Engineer: A threonine on one of the target's loops lies against a cluster of binder phenylalanines, so I'll start from there. The target is the inhibitor of vertebrate lysozyme from Acetobacteraceae, and the binder is an 80-residue helical minibinder.

Target sequence: MNITRLIPALLACAAFQAASAATPPTTADLANMQGFRQAYQAMVTLPSWVMTAHATSVPVSDLSIEGKSYLLGHMCRQHDCAAEQLEVVFAKDHSAAWGLLSIKRNGPLKQDFLGEPDAEMQKILLKAYQDNNPAD

Starting binder: QLTLEELIEELKQLFQRIKRFLEQRKRGDGDEEELEREEDELQEEFIQYRQRMAESLGPEEYHRIQQYFRRLFRELVEIQ

Analyst: That threonine is the target's T45, in the loop running from V44 to P47. Every structure and binding outcome here is computed, and none is measured.

Engineer: Binder E39, on helix 2, hydrogen-bonds to target S48, including its backbone. Would the E39A variant outcompete the starting design, our baseline?

Analyst: No, it is predicted to lose by a wide margin. The model finds no reliable pose, so there are no new contacts to read. Alanine cannot make those hydrogen bonds, which suggests they help anchor the binder.

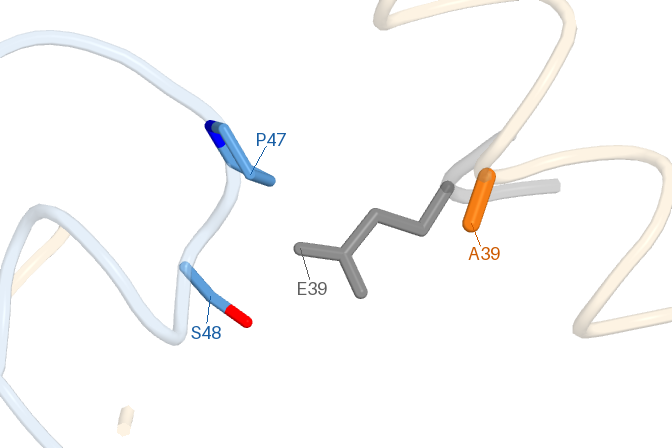
E39A near target P47 and S48, with the old side chain gray, the new one orange and target residues blue. In every panel, a dashed line is a polar contact in that particular model; some don't hold up in repeat predictions, and the text doesn't count them.

Engineer: Could E39M, replacing that same partner of S48, give a tighter hold?

Analyst: No, the predicted hold is looser, and the pose is again uncertain. Methionine has similar reach but no carboxylate, so length alone seems insufficient. E39 stays.

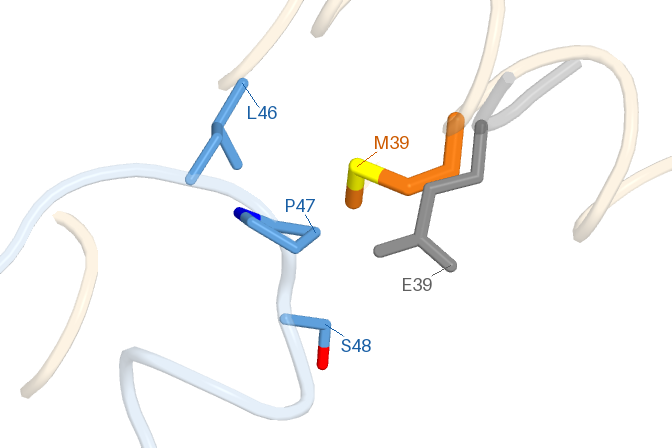
E39M beside target L46, P47 and S48.

Engineer: On helix 3, binder F73 rests against target T45, and V77 against target Q41. Rate F73N+V77A: helps, hurts, or neutral?

Analyst: It helps in the prediction and becomes the baseline. N73 hydrogen-bonds to T45 and to the backbone of target A42 and V44, packing against those two as well. A77 still touches Q41, and binder R74 now meets A42. A small amide plausibly satisfies backbone groups that a phenyl ring cannot, but the swaps come together, so neither gets sole credit.

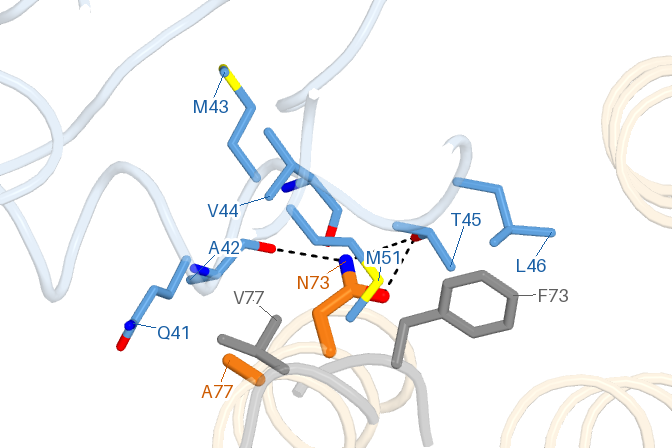
F73N+V77A along target Q41 to L46, with M51 also shown.

Engineer: Take those two again, N73 with its hydrogen bonds and A77 against target Q41. Would N73Q+A77D outcompete the baseline?

Analyst: No, it is expected to fall far behind, with no dependable pose. The longer amide may fit poorly, or aspartate may bring charge into a snug spot. This design can't separate the two.

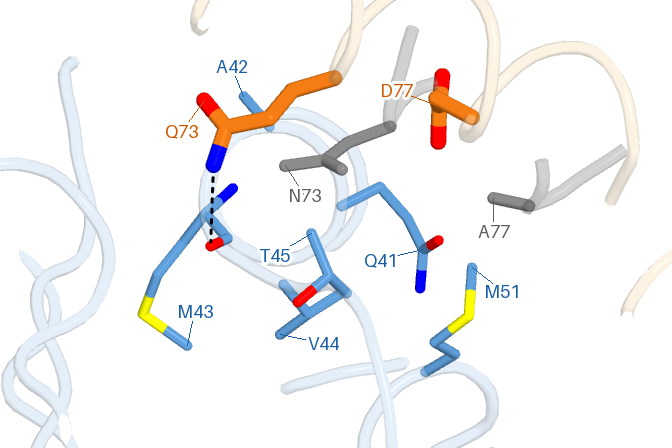
N73Q+A77D facing target Q41 to T45 and M51.

Engineer: Binder L22, on helix 1, contacts target M51, while H63, on helix 3, hydrogen-bonds to target E116. Could L22F+H63M tighten the hold?

Analyst: No, the modelled hold is looser, so both are dropped. F22 spreads across target L46, S48 and M51, but M63 has no lasting partner, and binder R74 leaves A42. Losing the bond to E116 may outweigh the wider packing, though either swap could be responsible.

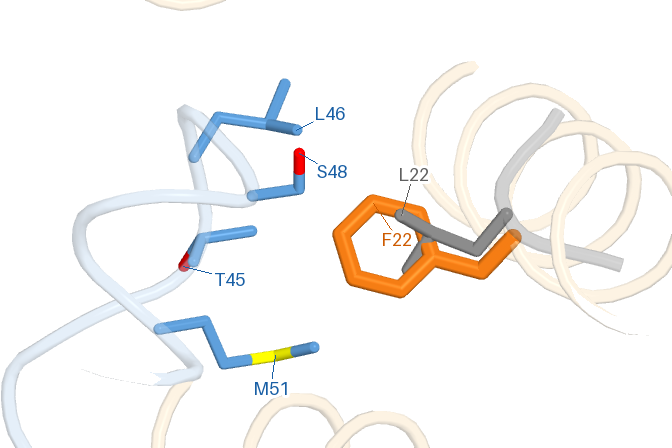
L22F among target T45, L46, S48 and M51.

Engineer: Binder R50, on helix 2, packs against target D112, forms a salt bridge with it, and hydrogen-bonds to the backbone of target F113. How does R50K rate?

Analyst: It is predicted to help, and we carry it forward. Lysine keeps all those interactions, and binder N73 adds packing on T45. The slimmer charged tip may sit more easily against this strand, but the contacts don't really explain the gain.

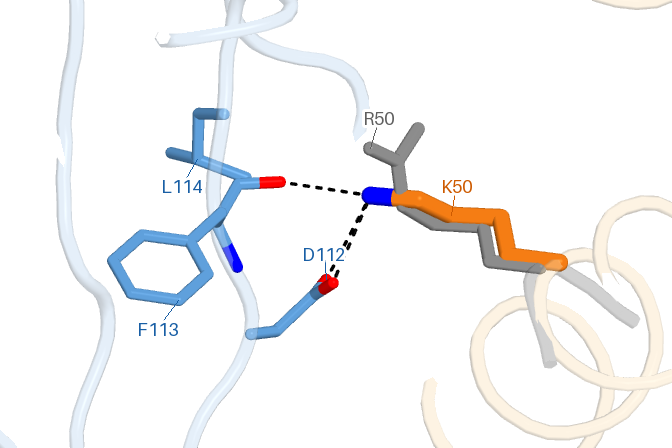
R50K next to target D112, F113 and L114.

Engineer: Binder L42, on helix 2, only grazes target L46. Would L42Y beat the baseline?

Analyst: No, it loses heavily in the prediction. Tyrosine also just brushes L46, and binder F15 loses touch with T45. The ring may disturb how the binder's own helices pack, though the contacts say little about so large a drop.

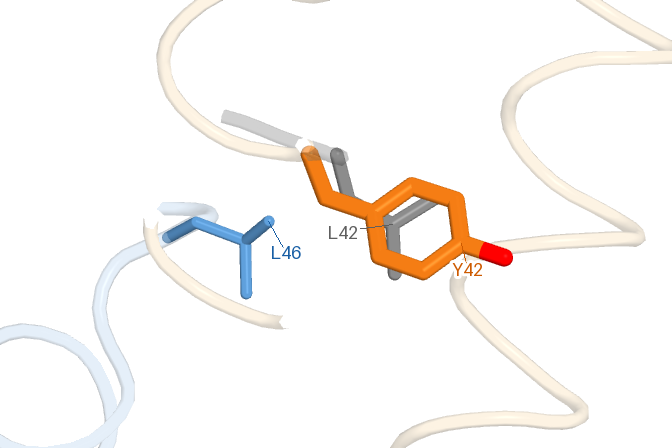
L42Y near target L46.

Engineer: Binder E44, on helix 2, forms a salt bridge with target K110. N73 hydrogen-bonds to T45 and the A42 backbone. Could E44D+N73L give a tighter hold?

Analyst: No, a far looser one is predicted. D44 keeps the salt bridge, whereas L73 merely leans on T45. Binder F15 parts from T45 and A77 from Q41, with some new packing elsewhere. I suspect the missing hydrogen bonds, since leucine is close to asparagine in size but nonpolar. Still, E44D can't be cleared.

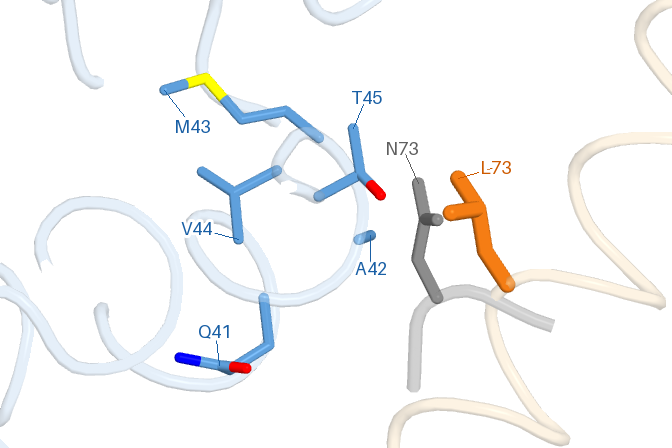
N73L against target Q41 to T45.

Engineer: Binder Q43, on helix 2, sits against target P47. Rate Q43I.

Analyst: It helps, by the computed outcome, and joins the baseline. I43 covers both target L46 and P47. Those are nonpolar side chains, so a branched hydrocarbon probably suits them better than an amide.

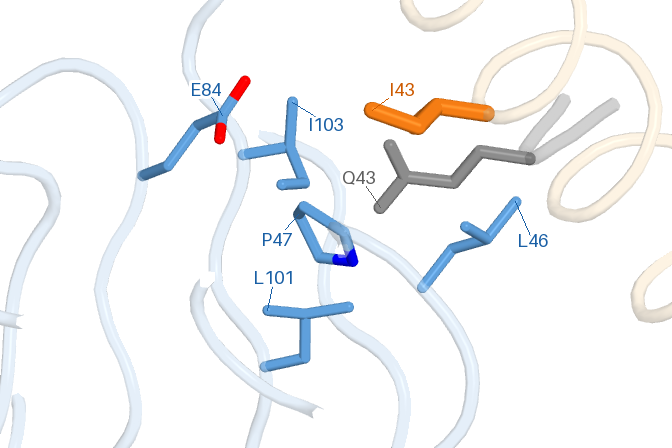
Q43I with target L46, P47, E84, L101 and I103.

Engineer: N73 currently packs and hydrogen-bonds with target A42, V44 and T45. Would N73Q by itself outcompete the baseline?

Analyst: No, it would plausibly lose. Q73 bonds to the backbone of target M43 and V44 and touches T45, but gives up the bonds to A42 and T45. Binder F15, H63 and R70 also lose target contacts. The extra methylene seems to put the amide out of register. The predicted loss is milder than with A77D included, hinting that the aspartate adds harm, although the baselines differ.

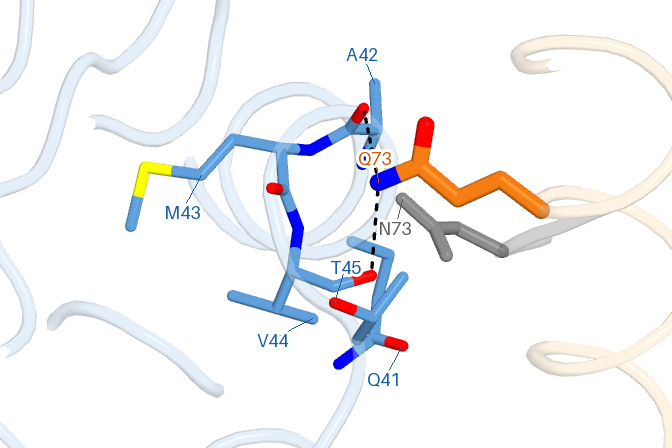
N73Q alongside target Q41 to T45.

Engineer: Binder Q66, on helix 3, lies against target E116. Could Q66K strengthen the hold?

Analyst: No, the expected hold is weaker, so Q66 stays. K66 touches E116 without forming a salt bridge. Meanwhile binder H63 loses its bond to E116, and N73 its packing on V44 and T45. Lysine may nudge helix 3 out of place, and an opposite charge nearby doesn't guarantee a pairing.

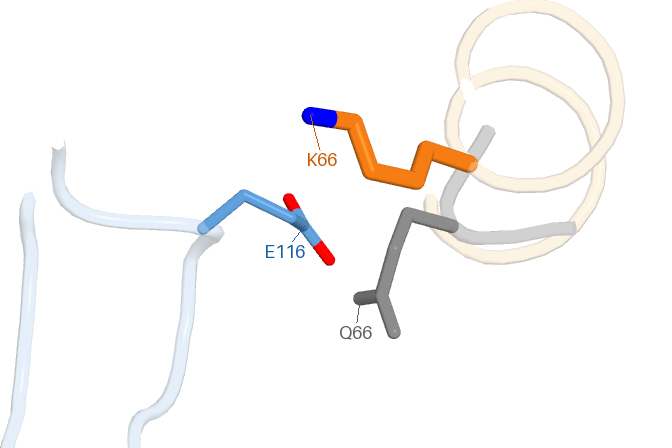
Q66K beside target E116.

Engineer: Binder R74, also on helix 3, touches target A42. Does R74V help, hurt, or do neither?

Analyst: It is neutral in the prediction, and the baseline keeps R74. Valine touches A42 too, so this contact apparently needs neither the charge nor the length.

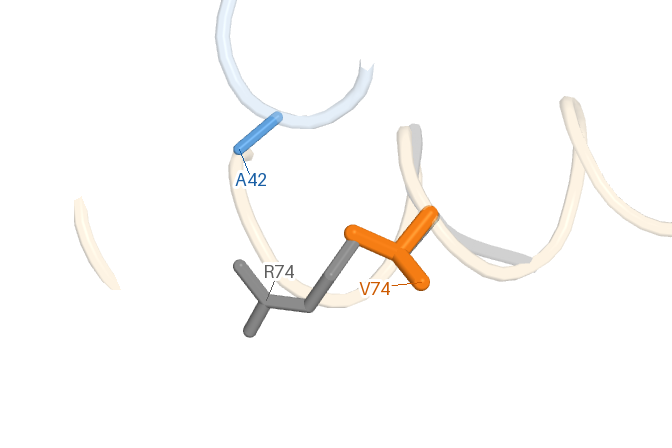
R74V near target A42.

Engineer: Back to binder L22, resting on target M51. Would L22I outcompete the baseline?

Analyst: Plausibly not; the predictions look evenly matched. Isoleucine meets M51 and gains nothing, as you might expect from an isomer of leucine. The baseline is unchanged.

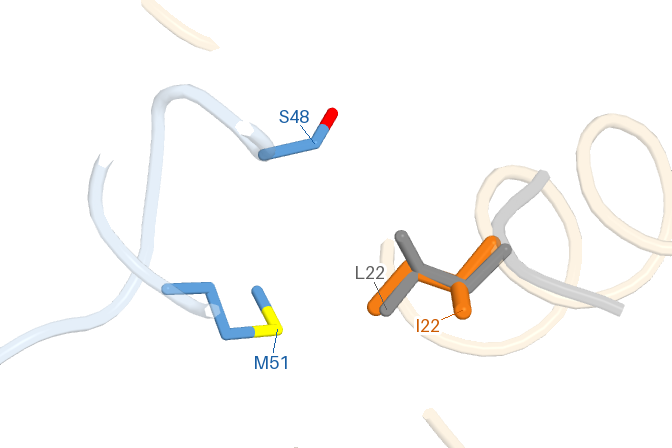
L22I by target S48 and M51.

Engineer: With L22 on M51, and N73 bonded to A42, V44 and T45, could L22F+N73R give a tighter hold?

Analyst: No, the modelled hold is much looser. F22 reaches L46 as well as M51, but R73 keeps only the bond to the A42 backbone. Binder R70 and R74 leave A42, and H63 leaves E116, despite new contacts along helix 2. Arginine is probably too long for this spot, though phenylalanine is never tried alone and may share the blame.

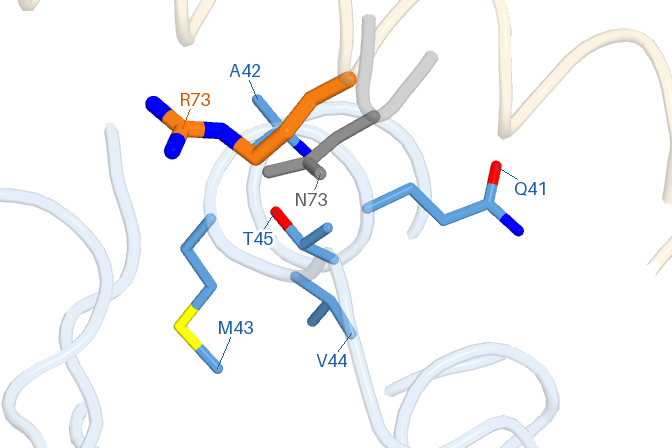
N73R facing target Q41 to T45.

Engineer: Rate L22Y, again replacing the leucine on target M51.

Analyst: It helps in the prediction and becomes the baseline. Y22 lies across target L46, S48 and M51 and hydrogen-bonds to the T45 backbone. Binder I18 and L76 now also touch T45, and I47 touches target D112. The ring likely supplies coverage while the hydroxyl adds a bond that leucine, isoleucine and phenylalanine cannot make. Both phenylalanine designs carry another swap, so the hydroxyl's share is uncertain.

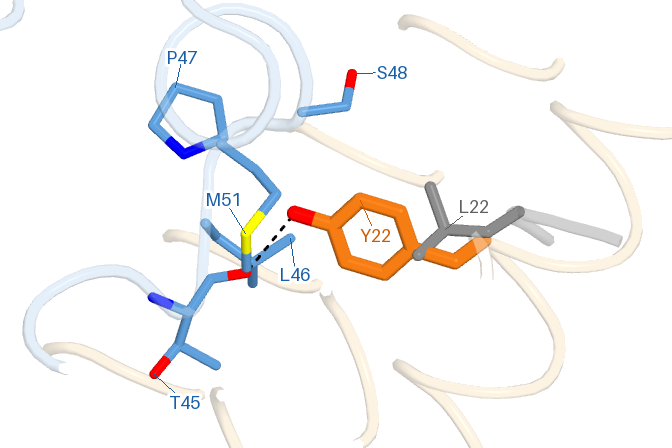
L22Y with target T45, L46, P47, S48 and M51.

Engineer: Binder D40, on helix 2, forms a salt bridge with target R105 but sits near the like charge of target E84. Would D40H outcompete the baseline?

Analyst: Plausibly not; they are predicted to be about level, so D40 stays. H40 hydrogen-bonds to target R77, E84 and R105, and packs against R105. Relief from repulsion and the new bonds may just offset the lost salt bridge.

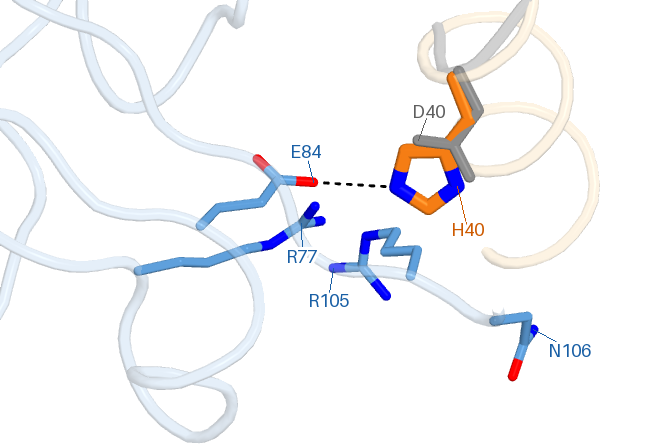
D40H among target R77, E84, R105 and N106.

Engineer: Which design comes out best overall?

Analyst: The one carrying L22Y+Q43I+R50K+F73N+V77A. It is predicted to bind far better than the start, and its modelled interface is confident.

Final binder: QLTLEELIEELKQLFQRIKRFYEQRKRGDGDEEELEREEDELIEEFIQYKQRMAESLGPEEYHRIQQYFRRLNRELAEIQ

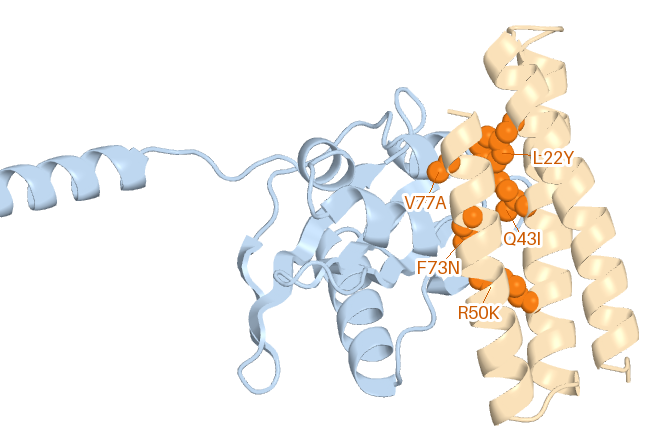
The final complex, with the target pale blue, the binder pale orange and side chains that differ from the start as orange spheres.

Engineer: So what does this target want from a binder?

Analyst: The predictions favor surrounding the target's A42 to S48 stretch with well-placed hydrogen bonds and nonpolar packing. That means glutamate at binder position 39 for S48, asparagine at 73 for A42, V44 and T45, and tyrosine at 22 for the T45 backbone and the surface out to M51. Isoleucine at 43 covers target L46 and P47, while binder F15, I18, F46 and L76 close around T45. Alanine at 77, against target Q41, is favored as part of the pair with N73.

Along the target's strands, the predictions prefer lysine to arginine at binder position 50, opposite D112, and binder E44 pairs with target K110. Binder positions 40 and 74 tolerate the swaps tried.

They disfavor nonpolar replacements at 39, tyrosine at 42, lysine at 66 and glutamine at 73. Leucine or arginine at 73, aspartate at 44 or 77, phenylalanine at 22 and methionine at 63 appear only in losing pairs, so those warnings are less certain. Above all, avoid disturbing the hydrogen bonds made by binder E39 and N73.